The target is a bacterial DUF523 domain-containing protein. Its binding site brings together residues near the N-terminus, a short helix and the loop after it, and a helix near the C-terminus.

Target sequence: MKDRIKIGVSACLLGEKVRYDGGHRLNPSLKENLEGFVDWVPVCPEVECGLPVPREPMHLVPGPETPRLVTLVTGVDHTSRILQWAKKKLPELELEKLCGFIFKCRSPSCGVRDVSIESASGTVQTAGAGLFARAFMEHFPSLPVEDEEGLKDPLLRGNFIYRLWSSG

Starting design, an 88-residue minibinder: MTEEDRKRIRKMYFELLDLAEEIIRKHGLDEFIYYVNEMRKYLEKPNPSFSMVALVAKALAEQVGVILEDEEFRRMYEDILRAIKEAQ

In silico complex, binder last:
Amino acid sequence: MKDRIKIGVSACLLGEKVRYDGGHRLNPSLKENLEGFVDWVPVCPEVECGLPVPREPMHLVPGPETPRLVTLVTGVDHTSRILQWAKKKLPELELEKLCGFIFKCRSPSCGVRDVSIESASGTVQTAGAGLFARAFMEHFPSLPVEDEEGLKDPLLRGNFIYRLWSSG
Amino acid sequence: MTEEDRKRIRKMYFELLDLAEEIIRKHGLDEFIYYVNEMRKYLEKPNPSFSMVALVAKALAEQVGVILEDEEFRRMYEDILRAIKEAQ
């Protein structure tokens, strides 16, 4: 019956002022290409896990089993906070019947691929997904995911759309 | 959306897809006919999502640029989007 499809999305991409500096990353391509067809389910892991806006920016650092999400200057480790929140959030997202998810690129929580890990020496390595994006993909292994940079590429955008269609 | 609206929009989609196939074959890009046929099959389902077909059709047109460049395709596509919106 419903003609619109449900897609999860990093909230800042819809213009929500949830970024660490109080800003957003409104993405005009989402409006231009998808807005009329989609019921958005916005998620901001960092706010929803209890972190304020504005907040100290965070990054990933090496850890024994998983990268750690730590504040850039003060070194406060929020890994357990965000993963415990994700454990509760992911079952809630099951109830939304999502067809896919669009993540904010390069985010230590939401990045789908090639998120940086910075050692204490300042050496930067490329890793896989941010902490929430990884948990999401493990929880929903069949759901298509993409980031807003990938959606600029017609090939990647088309692949994402075709996978949404297969999911639906 | 009424059953008459669905029938009208479905017919508009088949016409759009016929045009897309014609453009694809004219340019020798026949590997993309697969997606046109899959959309036709999907539209035959009892209650297809017209928004999903719109997304897939747009993605195909963008991937196969000669479709997107065709003014008749763009006009027919926009007519379909308007019909969907007015029927809701």

All structures and binding effects here are computational predictions, with no experimental measurement behind them.

At the start, binder helix 3 runs from target Asp3, across Ile5, Leu34 and Phe37, to Arg157, Ile161 and Tyr162. Binder helix 2 rests against target Tyr162 and Trp165, and helix 5 reaches Phe37. Each round changes the current lead, the best binder so far, and is judged against it.

Round 1, M52L+K58F, is predicted to be very harmful. In binder helix 3, Leu52 keeps methionine's contacts with target Ile5, Leu164 and Trp165, while Phe58 gives up lysine's hydrogen bond to the target Glu32 backbone and finds no steady partner. Binder Leu55 also loses target Ile5. Neither change can be blamed alone, and both are dropped.

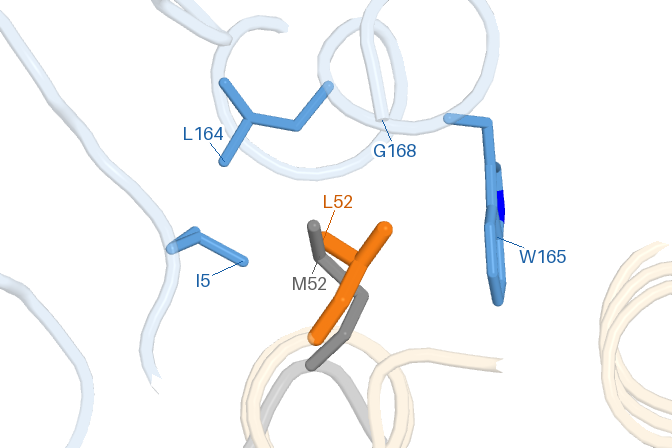
M52L, with the old side chain gray, the new one orange, and target Ile5, Leu164 and Trp165 in blue. Only one of the repeated predictions is pictured each time, with dashes for its possible hydrogen bonds; the text counts only contacts that most of the models share.

Round 2 tries L55Q, and predicted binding is much weaker. Binder Leu55, in helix 3, nestles among target Ile5, Leu34 and Phe37; with glutamine, the binder cannot be placed reliably. A polar amide is probably costly to bury among these nonpolar side chains, so leucine stays.

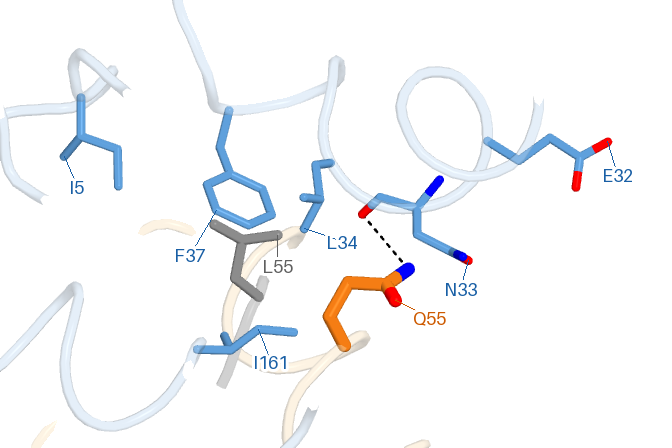
L55Q among target Ile5, Leu34, Phe37 and Ile161.

In round 3, A54K+Y77K is computed to be strongly unfavorable. Binder Lys54 lies against target Phe37 as alanine did, but Lys77 in helix 5 loses tyrosine's glancing contact with that ring. Hydrogen bonds from binder Ser49, Phe50 and Ser51 to target Asp3 also disappear. Added charge may suit this aromatic patch poorly, and the pair is discarded.

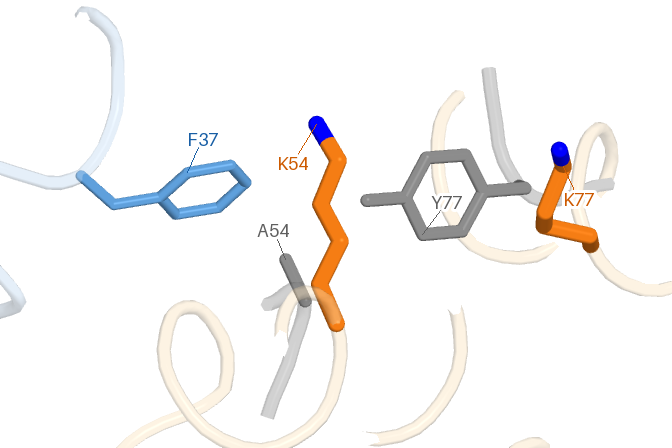
A54K+Y77K beside target Phe37.

Round 4, Y42F+S51R, gives weaker predicted binding. Binder Phe42 preserves the packing of helix 2 on target Trp165. Binder Ser51, near the start of helix 3, hydrogen-bonds to both the backbone and side chain of target Asp3, whereas arginine bonds to the target Gly36 backbone instead. Neighboring bonds to Asp3 go too. Losing this network is a plausible cause, though the changes are not separated. The starting design remains the current lead.

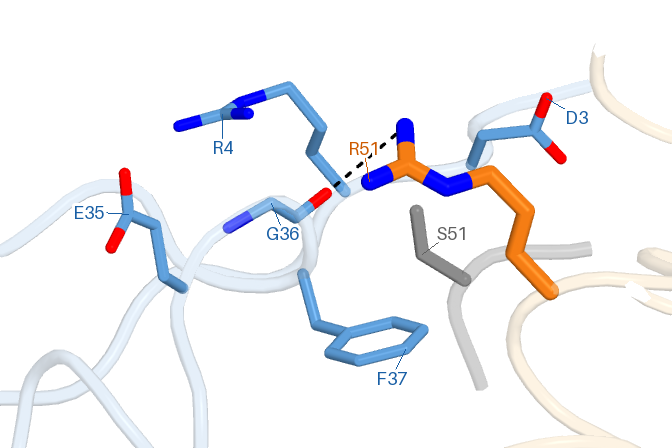
S51R with target Asp3, Gly36 and Phe37.

Round 5, Y35L+K58M, is predicted to be helpful. Leu35 in binder helix 2 contacts target Tyr162 as tyrosine did, and binder Ala59 now meets that ring too. Binder Met58 has no steady partner, so lysine's bond to target Glu32 appears dispensable. A better fit around Tyr162 may account for the gain. Both changes carry forward.

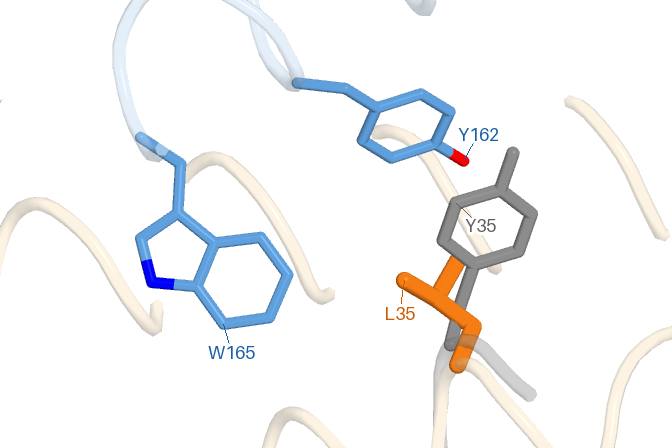
Y35L beside target Tyr162 and Trp165.

Round 6 makes L60I, which is predicted to be harmless. Leu60 in binder helix 3 only grazes target Tyr162, while isoleucine, branched nearer the backbone, packs against it. The closer contact brings no clear benefit, and leucine is kept.

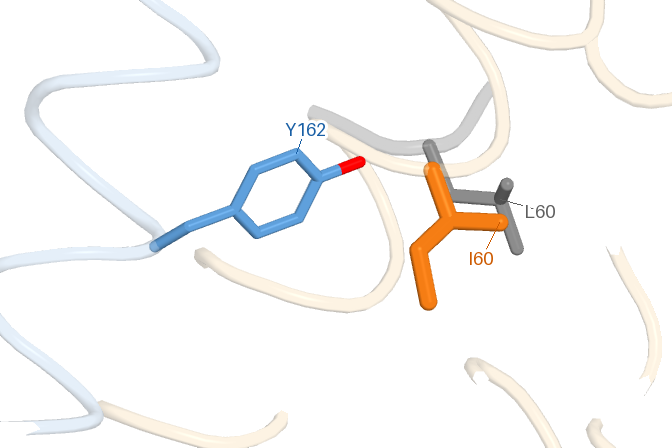
L60I next to target Tyr162.

With A59D+Q63D in round 7, predicted binding is far weaker. Binder Ala59 sits against target Ile161 and Tyr162, and binder Gln63 hydrogen-bonds to that tyrosine. With the aspartates, no dependable binding arrangement emerges. Pressing a carboxylate into alanine's nonpolar surroundings is a likely cost, but either change could contribute. Neither is kept.

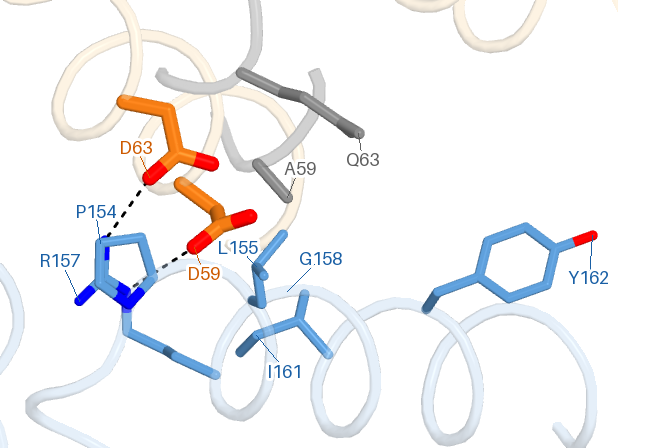
A59D+Q63D facing target Arg157, Ile161 and Tyr162.

Round 8, F50L+K85M, is computed to be favorable. Binder Leu50 retains the backbone hydrogen bond to target Asp3 and adds packing against it. In helix 5, Met85 reaches target Gly36, where lysine had no steady contact. The binder's Met1 now meets target Met1 and Asp3, and binder Arg6 forms a salt bridge with Asp3. These gains seem to outweigh some lost contacts from binder Ser49, Ser51 and Leu55. The pair joins the current lead, with the credit undivided.

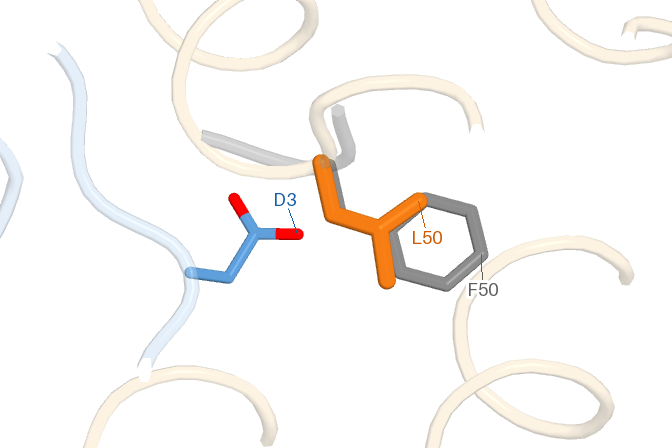
F50L beside target Asp3.

Round 9 applies M58K+G65D and is predicted to be very harmful. The restored binder Lys58 merely brushes target Glu32 and Asn33, and position 65 in helix 4 has no steady target contact before or after. The backbone bond between the two chains' Met1 residues is lost, as is binder Gln88's hold on target Asp3, although helix 3 gains packing. These mixed shifts leave the large drop unexplained, and the pair is rejected.

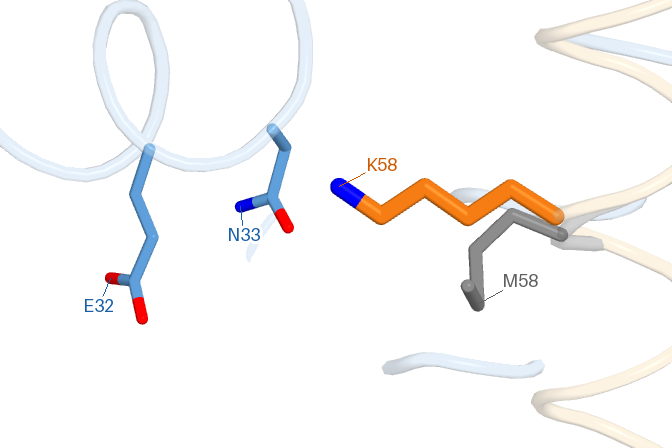
M58K near target Glu32 and Asn33.

In round 10, L50F+E62D makes predicted binding much weaker. Binder Asp62 keeps glutamate's salt bridge to target Arg157 despite its shorter reach. Binder Phe50 keeps its backbone bond to target Asp3 but lacks leucine's packing, and binder Met1 and Arg6 let go of Asp3. This mirrors round 8 and hints that leucine suits position 50, without isolating it. The current lead stands.

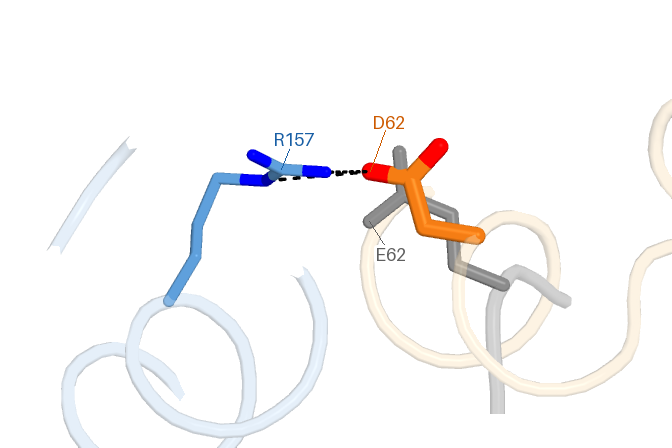
E62D opposite target Arg157.

Round 11, V56M+L60G, is computed to be highly unfavorable. Binder Met56 contacts target Tyr162 and Trp165 as valine did, but Gly60 loses the backbone hydrogen bond that Leu60 makes to Tyr162 in the current lead. Binder Ala59 and Gln63 also lose contacts with that tyrosine. Methionine's bulk or glycine's flexibility could unsettle helix 3, and both are dropped.

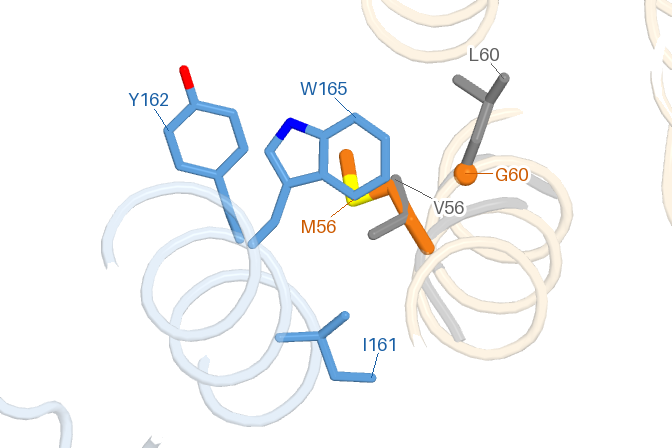
V56M+L60G with target Ile161, Tyr162 and Trp165.

Round 12 tests R6I+Y42H, and predicted binding is far weaker. In binder helix 1, uncharged Ile6 cannot replace arginine's salt bridge to target Asp3, and binder Met1 and Leu50 stop packing on that residue. Binder His42 still meets target Trp165, though with a smaller, more polar ring than tyrosine's. Either site may matter, and neither change is retained.

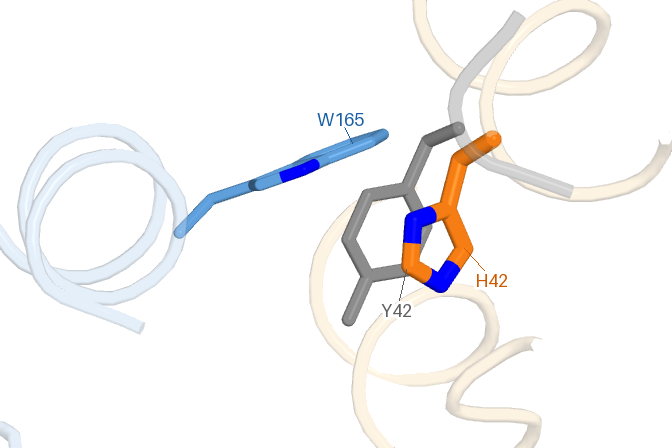
Y42H against target Trp165.

Round 13, L60A, is computed to be neutral. Binder Ala60 preserves the backbone hydrogen bond to target Tyr162, which needs no large side chain. This suggests that round 11 suffers from glycine itself or from Met56, rather than from simply losing leucine's bulk. The current lead keeps Leu60.

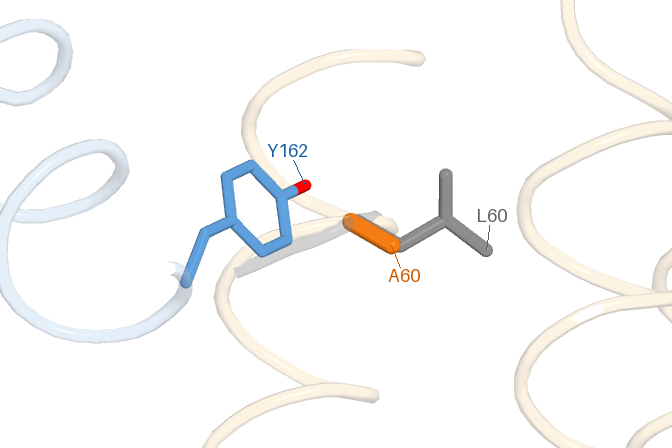
L60A next to target Tyr162.

In round 14, Q63L+L81P is predicted to be very harmful. Binder Leu63 cannot make glutamine's hydrogen bond to target Tyr162 and only skims target Leu155. Binder Pro81 retains little of leucine's contact with target Phe37. Proline may also distort helix 5, which would fit binder Met85 leaving target Gly36. A bond from binder Ser51 to target Asp3 goes as well, and the pair is set aside.

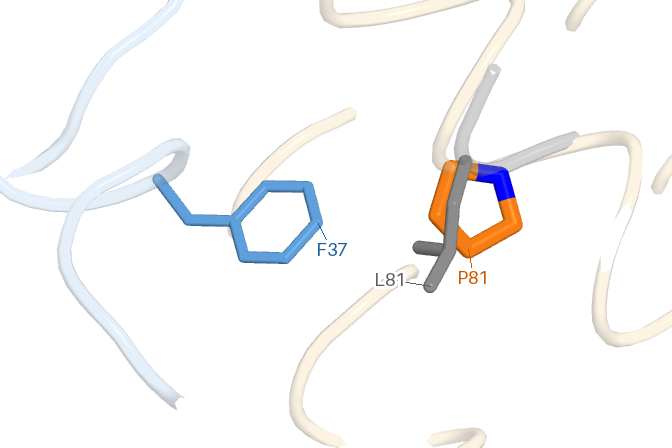
L81P beside target Phe37.

Round 15, S51E+M52V, is computed to be strongly unfavorable. Binder Ser51 bonds to target Asp3 and Met52 spans target Ile5, Leu164 and Trp165, but the altered binder has no reliable placement. Glutamate may repel Asp3, and valine may be too short to fill methionine's space. Both original residues stay.

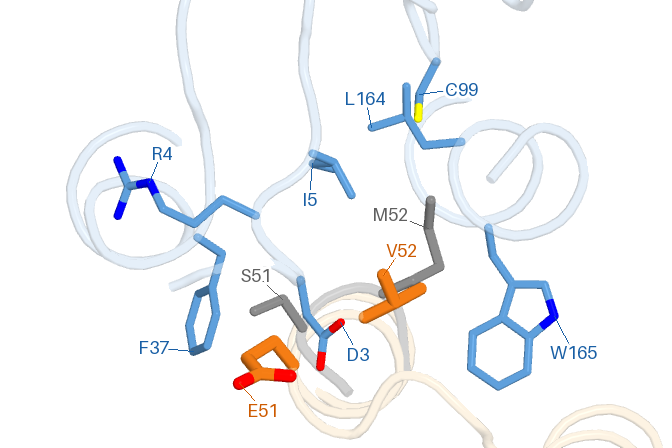
S51E+M52V among target Asp3, Ile5, Phe37, Leu164 and Trp165.

Round 16 takes G65D alone, and predicted binding is weaker. Neither residue contacts the target steadily, so the interface offers no explanation; perhaps glycine allows a backbone shape that helix 4 needs. The drop is smaller than in round 9, suggesting that M58K adds to the harm there. Binder Gly65 is kept.

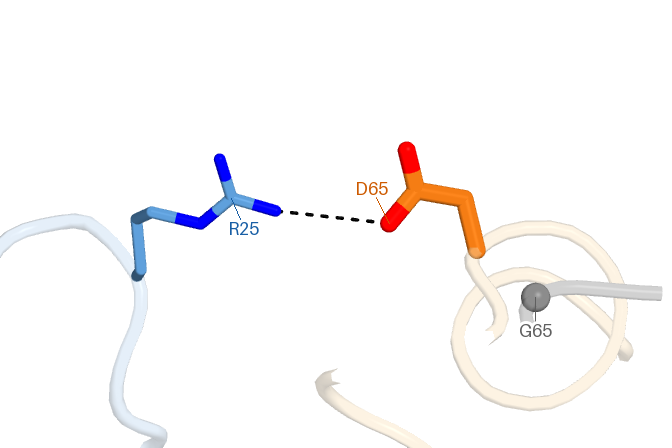
G65D with target Arg25.

Round 17, S49A, is predicted to be very harmful. Binder Ser49, in the loop before helix 3, hydrogen-bonds to target Asp3, whereas alanine lacks the hydroxyl and hardly reaches it. The bond between the Met1 backbones also goes, as does packing from binder Ile84 and Met85 onto target Phe37 and Gly36. The hydroxyl may help position the wider interface, and serine stays.

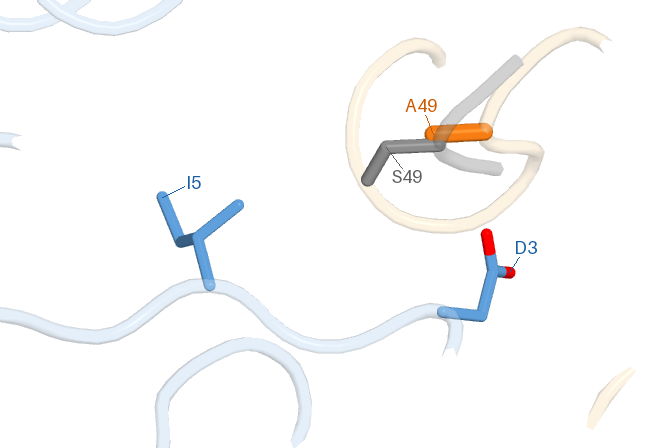
S49A near target Asp3 and Ile5.

Round 18 makes L81V, and predicted binding is stronger. In binder helix 5, Val81 rests on target Phe37 as leucine did, while binder Leu55 gains contacts with target Phe37 and Ile161. The smaller nonpolar side chain may give helix 3 room to settle. The change is carried forward.

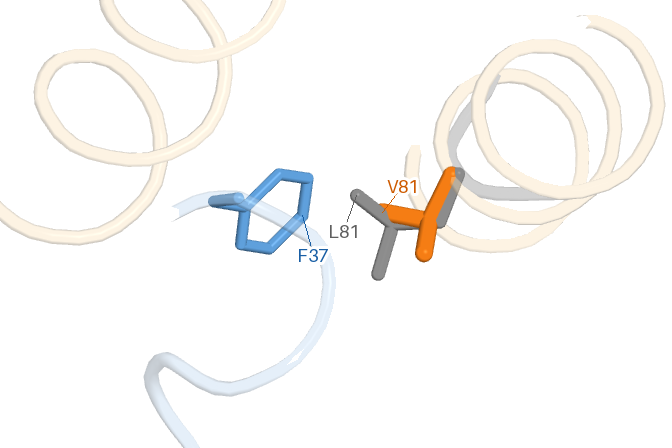
L81V beside target Phe37.

The best design overall carries Y35L+F50L+K58M+L81V+K85M. Its interface is modelled with confidence, and its predicted binding is much stronger than the starting design's.

Final sequence: MTEEDRKRIRKMYFELLDLAEEIIRKHGLDEFIYLVNEMRKYLEKPNPSLSMVALVAMALAEQVGVILEDEEFRRMYEDIVRAIMEAQ

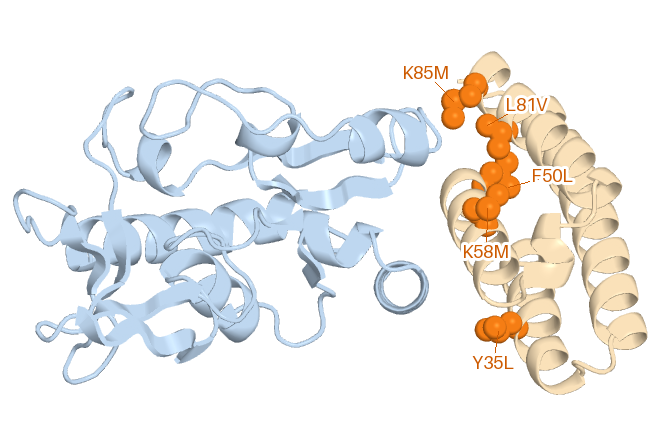
The whole final complex, with the target pale blue, the binder pale orange, and side chains that differ from the start as orange spheres.

Against this target, the predictions favor a nonpolar face on binder helix 3: Met52 reaching target Ile5, Leu164 and Trp165; Leu55 among target Leu34, Phe37 and Ile161; and compact Ala54, Val56 and Ala59 alongside. Binder Glu38, Met39 and Tyr42 flank target Trp165, while nonpolar binder Val81, Ile84 and Met85 cover target Phe37, with valine preferred to leucine at 81.

They also favor polar contacts at both ends of that face. Target Asp3 is met by the binder's small hydroxyl-bearing Ser49 and Ser51, positively charged Arg6, and packing from Leu50. At the other end, binder Glu62 pairs with target Arg157, and binder Gln63 with target Tyr162. Binder position 60 is tolerant, accepting leucine, isoleucine or alanine.

Single changes argue against polar glutamine at binder position 55, removing the hydroxyl at 49, and aspartate in place of Gly65. With less certainty, because the changes come in pairs, the predictions also disfavor charges at 51, 54, 59, 63 and 77, branched replacements for Met52, loss of Arg6, and helix-breaking glycine or proline at 60 and 81.